The target was a type II toxin-antitoxin system RelE/ParE family toxin from Cyclobacteriaceae.

Target sequence: MIKSYTVIFNPQVYDDIKDSLAHYRKETKSEILGQRFLKAVRTNIKKLNKNPLNYQIRYRDIRFLEIVPFPHLAHFRVDEENKIVRVEAIIHPVQDPNKWHSKTSL

Starting binder sequence: MSERRRRLQEYIEGTEGRPPEEQFRIIYEAIGDDVDRAVAVFYALLINLSDEEAREAVEEALEAERDDPVLARAYRRLLELLRQ

Predicted starting complex, target first:
Amino acid sequence: MIKSYTVIFNPQVYDDIKDSLAHYRKETKSEILGQRFLKAVRTNIKKLNKNPLNYQIRYRDIRFLEIVPFPHLAHFRVDEENKIVRVEAIIHPVQDPNKWHSKTSL
Amino acid sequence: MSERRRRLQEYIEGTEGRPPEEQFRIIYEAIGDDVDRAVAVFYALLINLSDEEAREAVEEALEAERDDPVLARAYRRLLELLRQ
């Protein structure tokens, strides 16, 4: 069955994912946690193929998706006309919330 | 930095609708020798495919690129992720 929305990633997300993989490898000296993170990203992001508008707008046109069970949030916007979900960043919230605004303001 | 980011996005957008192995090769040229970035980029490209479709695409790509240590390692990591 063809999915309702196509997900695309801002290239920033590739670096976000790469940085998380490197971080978990360094912290645990193993690929296991990074692999779990990737599975969580895929599992949660695929939910956006269906009903991405069910996620509450947080500011302007950006919505948040939790990357369960990890603490990361995927910041995304929805282009309803073209049926596209654009994931702009995957951000670890341990950082000061004010730093989120600098990453997504431009 | 901004030129490399723009060029990578052009590769990704330009590969939509192409055979999976062709998409991976184009992206590989942009990634260089970074296995983590290769895994991240390929995982993102596969997000719109079912697990079965993604597995088939990565298996085809691995067979085509099995002699490349960076790509082969990335593809094997992707296959493990897609089987579990």
């Amino acid at each position: 069955m063809i999915k309702s929305y196509t997900v695309i990633f801002n290239p920033q997300v590739y670096d976000d994912i790469k940085d998380s993989l490197a971080h978990y490898r360094k912290e645990t000296k193993s690929e296991i946690l990074g692999q779990r993170f990737l599975k969580a990203v895929r599992t949660n992001i695929k939910k956006l193929n269906k009903n991405p508008l069910n996620y509450q707008i947080r500011y302007r046109d950006i919505r948040f998706l939790e990357i369960v069970p990890f603490p990361h949030l995927a910041h995304f916007r929805v282009d309803e006309e073209n049926k596209i979900v654009r994931v702009e960043a995957i951000i670890h919230p341990v950082q000061d919330p004010n730093k989120w605004h600098s990453k997504t303001s431009l | 930095m901004s030129e490399r980011r723009r060029r990578l996005q052009e590769y990704i957008e330009g590969t939509e609708g192409r055979p999976p192995e062709e998409q991976f090769r184009i992206i590989y040229e942009a990634i260089g020798d970074d296995v983590d970035r290769a895994v991240a980029v390929f995982y993102a490209l596969l997000i719109n495919l079912s697990d079965e479709e993604a597995r088939e695409a990565v298996e085809e790509a691995l067979e085509a690129e099995r002699d490349d240590p960076v790509l082969a390692r990335a593809y094997r990591r992707l296959l493990e992720l897609l089987r579990q």

All structures and effects on binding described here were computed, and none has been tested experimentally.

The first mutant, Y43L, shifted predicted binding sharply upward. In the binder's third helix, Tyr43 had packed against the target's Leu38 and Arg42 and hydrogen-bonded to the Leu38 backbone. Leu43 gave up that bond and nestled against target Phe9 and Leu38, while binder Asp36, Val39 and Arg77 gained contacts. A compact nonpolar side chain probably suited this hydrophobic patch better, letting the surrounding surfaces settle together. This mutant became the template.

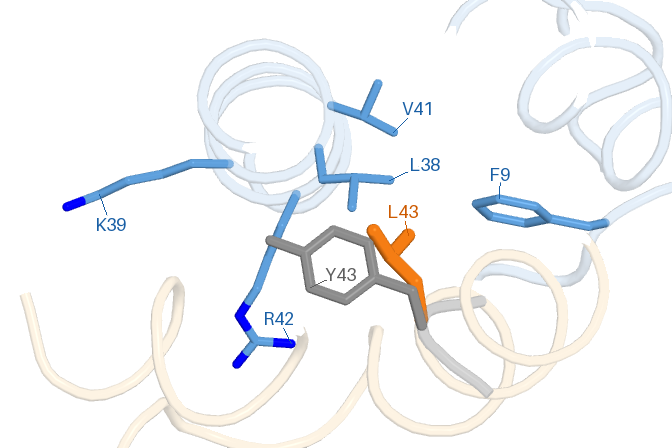
Y43L near target Phe9, Leu38 and Arg42, with the old side chain gray, the new one orange and target residues blue. Each close-up shows one of several predicted models, with close polar atoms joined by dashes; the text counts only contacts that most of the models share.

When R5Q was introduced, the predicted verdict was no change. In the binder's first helix, arginine's hydrogen bond to target Gln12 gave way to glutamine packing on target Pro11, apparently an even trade. The template stayed as it was.

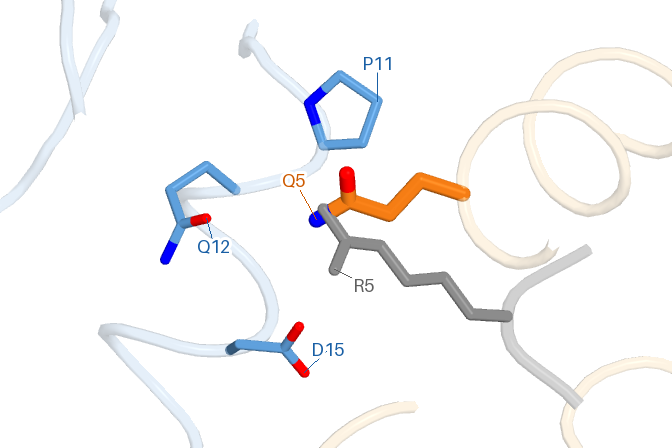
R5Q near target Pro11, Gln12 and Asp15, with the old binder laid onto the new pose.

With L49F in place, modeled binding was about the same as the template's, and the mutation was not kept. This binder loop residue hydrogen-bonded to target Arg42 and Lys46 through its backbone, which phenylalanine could do just as well as leucine.

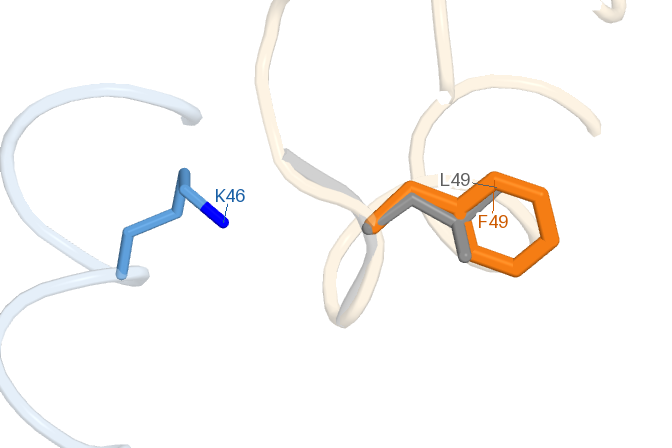
L49F beside target Lys46.

R37L left the binder's predicted hold neither tighter nor looser. This third-helix position exchanged a salt bridge with target Asp15 for nonpolar packing on target Tyr14. The gain seemed to offset the loss, and the template was retained.

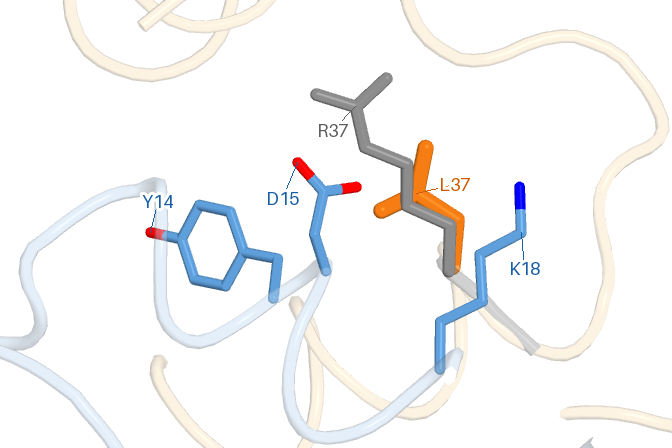
R37L near target Tyr14, Asp15 and Lys18.

With L49W, the target was predicted to be engaged about as well as by the template, which again stood. The backbone bonds to target Arg42 and Lys46 persisted, and binder Arg37 came near the like-charged target Lys18. Since even tryptophan added no contact of its own, side-chain size seemed to matter little here.

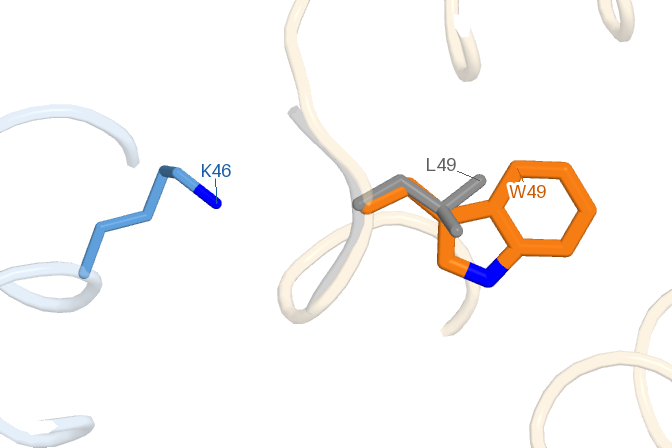
L49W beside target Lys46.

For R5T/N48D/R77Q, computed binding moved neither up nor down, and none of the mutations was kept. Binder Thr5 traded the bond to target Gln12 for packing on Pro11. In the loop, Asp48 reproduced asparagine's contacts with target Thr6, Val7 and Asn49, as its similar shape would allow. In the fifth helix, Gln77 still bonded to target Gln35 and now touched Leu38. It lost a salt bridge to target Glu31 but also escaped a like-charge approach to Arg25, changes that may have canceled.

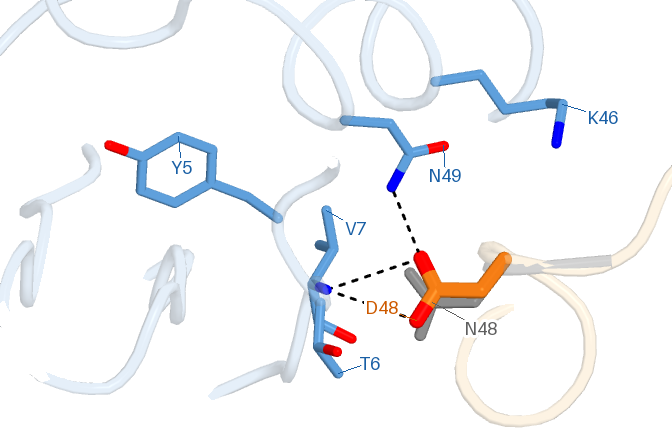
N48D near target Thr6, Val7 and Asn49.

Introducing R5Q/R37L/E65D brought a predicted improvement, and this mutant became the template. Binder Leu37 packed on target Tyr14 and released Asp15, which now accepted a hydrogen bond from binder Gln5 and formed a salt bridge with binder Arg4. Binder Gln5 and Met1 both rested on target Pro11, although Arg4 approached the like-charged target Lys18 and Leu43 left target Phe9. Loop position 65 had no steady contact before or after. R5Q and R37L had each been neutral alone, so they may have cooperated by giving Asp15 new partners, but a contribution from E65D could not be excluded.

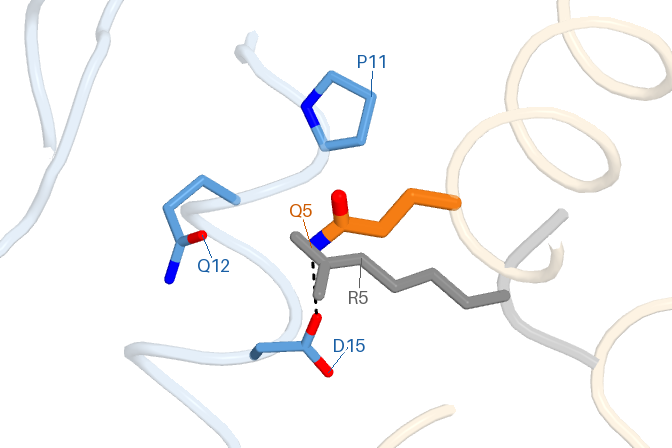
R5Q near target Pro11, Gln12 and Asp15.

With L81A, predicted binding roughly matched the template's, and the mutation was set aside. Alanine in the fifth helix still reached target Leu38 and Lys39, while binder Glu80 gained packing on target Gln35 and binder Arg83 a backbone bond to Lys39. Leucine's bulk appeared dispensable.

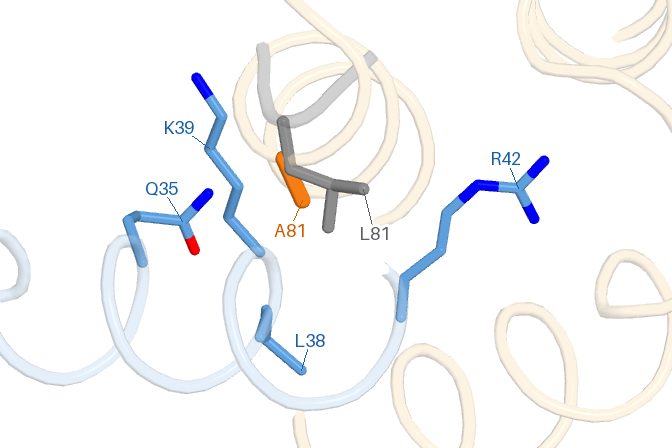
L81A near target Gln35, Leu38 and Lys39.

V41A/E80A/L81I loosened the modeled hold and was discarded. Shortening binder Val41 in the third helix removed most of its packing on target Tyr14. Position 80 only grazed target Gln35 with either side chain, and Ile81 kept the contacts with target Leu38 and Lys39, adding a backbone bond to the latter. Binder Leu37 and Leu43 also gained packing. Poorer coverage of Tyr14 was a plausible cause, though V41A was never tried alone.

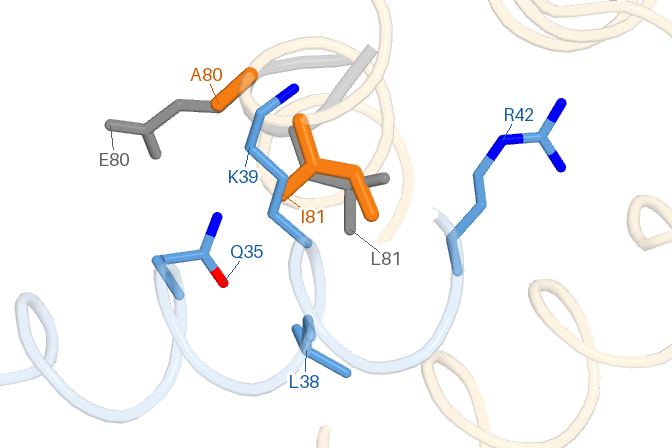
L81I and E80A near target Gln35, Leu38 and Lys39.

With E21A/A44G/L81A, the target was predicted to be engaged better, and the mutant became the template. Position 21, in the binder's second helix, had no steady contact either way. Gly44, in the third, largely surrendered alanine's packing on target Phe9 and Tyr14, and Ala81 packed on Leu38 but no longer on Lys39. Binder Leu43 moved from target Leu38 to Val41 and Ile47 lost packing on Lys46, while Glu80 and Arg83 gained the contacts seen with L81A alone. Smaller side chains may have let the helices reseat, but the contacts did not clearly explain the gain, and L81A by itself had been neutral.

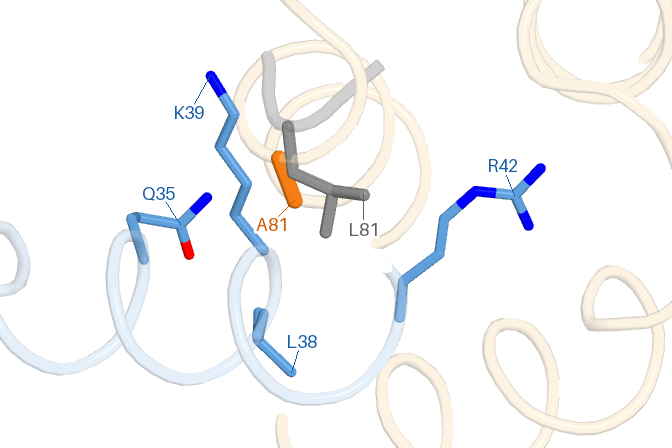
L81A near target Leu38, Lys39 and Arg42.

D34A/V39I/N48S sent predicted binding steeply downward and was dropped. In the loop before the third helix, Ala34 lost aspartate's salt bridge and packing with target Lys18. Binder Ile39 packed on target Leu38 as valine had. Ser48, perhaps too short, lost the hydrogen bonds to the target's Val7 backbone and Asn49, and neighboring Ile47 lost its backbone bond to target Lys46. Polar anchors at both ends of the helix thus went together, and either loss could have been responsible.

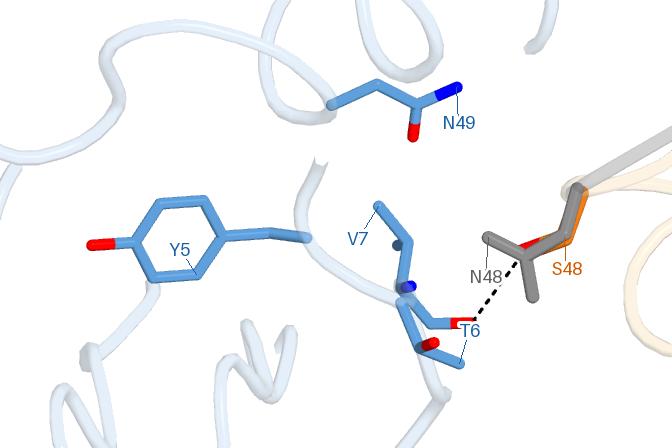
N48S near target Thr6, Val7 and Asn49.

When Q9W/A40Q/E80A was introduced, the predicted verdict was severe impairment, so the template stood. In the first helix, Trp9 extended glutamine's contact with target Pro11 to Phe9, Asn10 and Arg86, while Ala80 nearly lost touch with target Gln35. In the third helix, Ala40 had fitted against target Tyr14 and Ile17. Gln40 left Tyr14 and reached toward Lys18 and Leu21, bonding to the Lys18 backbone, and binder Asp34 and Asp36 lost packing there. The longer polar side chain may have crowded them, though its effect was not isolated. More contacts at the mutated sites did not ensure a better design.

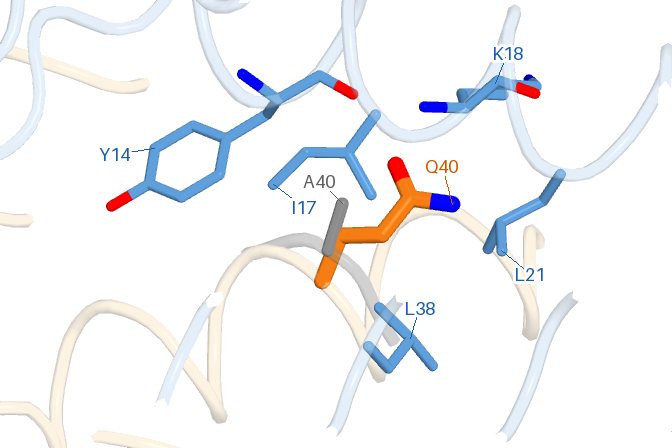
A40Q near target Tyr14, Ile17, Lys18 and Leu21.

With L82E, expected binding stayed level with the template's, and the mutation was not adopted. This fifth-helix residue swapped packing on target Arg42 for a backbone bond to Lys39, amid offsetting shifts at binder Leu43, Arg77 and Ala81. Despite the positive residues nearby, glutamate formed no salt bridge.

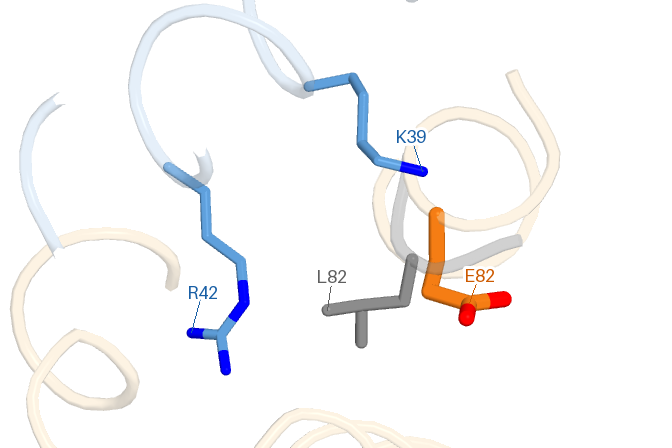
L82E near target Lys39 and Arg42.

D36I/A40E/R83K made the predicted hold far looser and was rejected. In the template, third-helix Asp36 had paired with target Arg25 and packed on Lys18 and Leu21, Ala40 had lain against target Tyr14 and Ile17, and Arg83, in the binder's tail, had made a backbone bond to Lys39. The mutant could not be placed reliably on the target, so its contacts were unknown. Removing a salt bridge while putting a charge against a hydrophobic surface seemed likelier to matter than the conservative R83K.

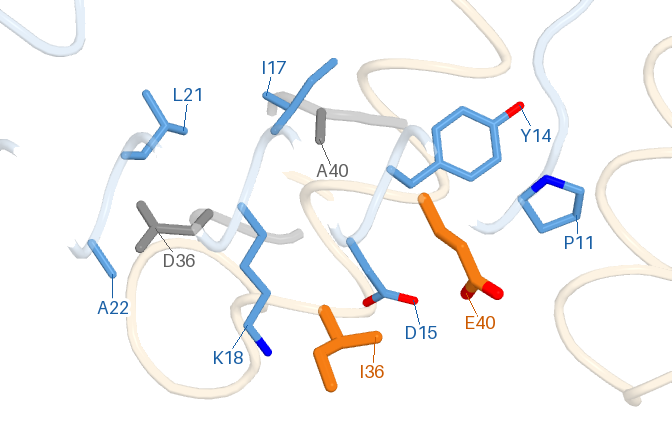
D36I and A40E near target Tyr14, Ile17, Lys18 and Leu21, with the mutant laid onto the earlier design's pose.

With L37I, the target was predicted to be engaged less well, and leucine was retained. Isoleucine still packed on target Tyr14 and added Lys18, and binder Ala81 gained packing on target Lys39, so the contacts did not explain the decline. Isoleucine branches nearer the backbone and may have fitted this helical site less comfortably.

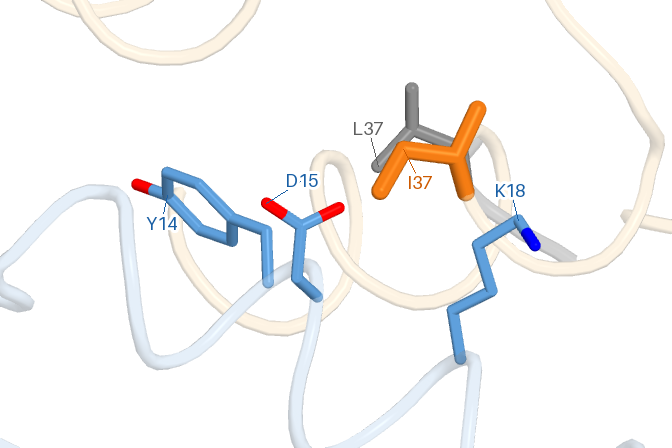
L37I near target Tyr14, Asp15 and Lys18.

Q84M produced no clear shift in predicted binding and was not kept. The binder's terminal residue lost its backbone bond to target Lys39 and found no steady replacement, suggesting that the bond contributed little.

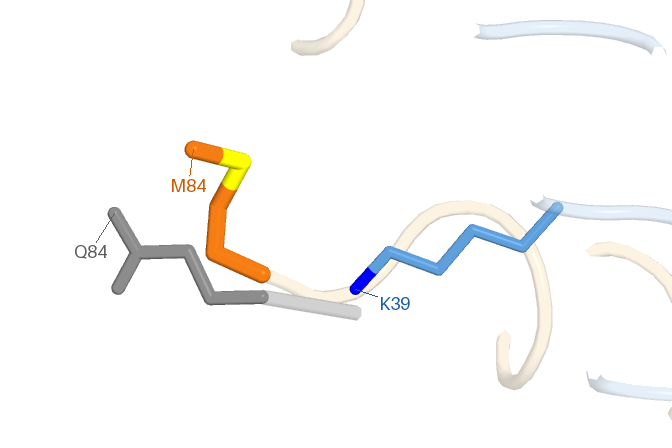
Q84M beside target Lys39.

The best design was therefore the template carrying R5Q/E21A/R37L/Y43L/A44G/E65D/L81A. It had a confidently modeled interface and was predicted to bind far better than the starting design.

Final binder sequence: MSERQRRLQEYIEGTEGRPPAEQFRIIYEAIGDDVDLAVAVFLGLLINLSDEEAREAVEEALEADRDDPVLARAYRRLLEALRQ

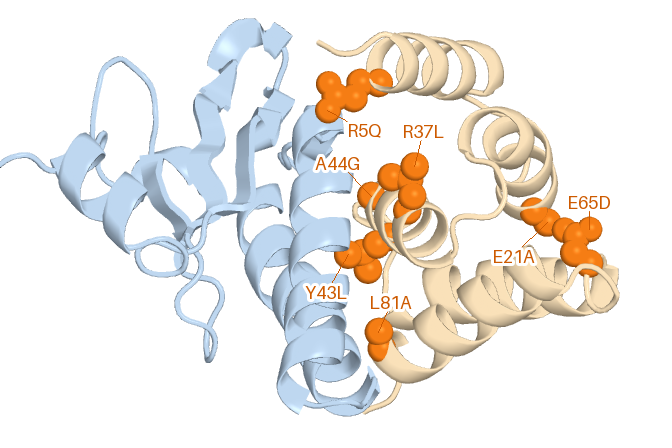
The final complex, with the target pale blue, the binder pale orange and side chains that differ from the start shown as orange spheres.

Overall, the predictions favored a third helix presenting compact nonpolar side chains to the target's Phe9, Tyr14, Ile17, Leu38 and Val41. Leucine in place of tyrosine at binder position 43 was the only mutation to help alone. Leucine was preferred to isoleucine at 37, and the best design kept Ala40, Val41 and Ile47, the last lying against target Val7, Phe9, Arg42 and Ile45.

Around this core, the favored designs met the target's charges with opposite ones: binder Asp34 with Lys18, Asp36 with Arg25, Asp51 with Arg42 and Arg4 with Asp15. Binder Gln5 added a hydrogen bond to target Asp15, and asparagine or aspartate at 48 bonded to the target's Val7 backbone and Asn49. Binder positions 49, 81, 82 and 84 tolerated change. The predictions argued against long polar side chains at 40, shrinking Val41 or Asn48, and removing the acids at 34 and 36, although each of those warnings came from a mutant with several mutations.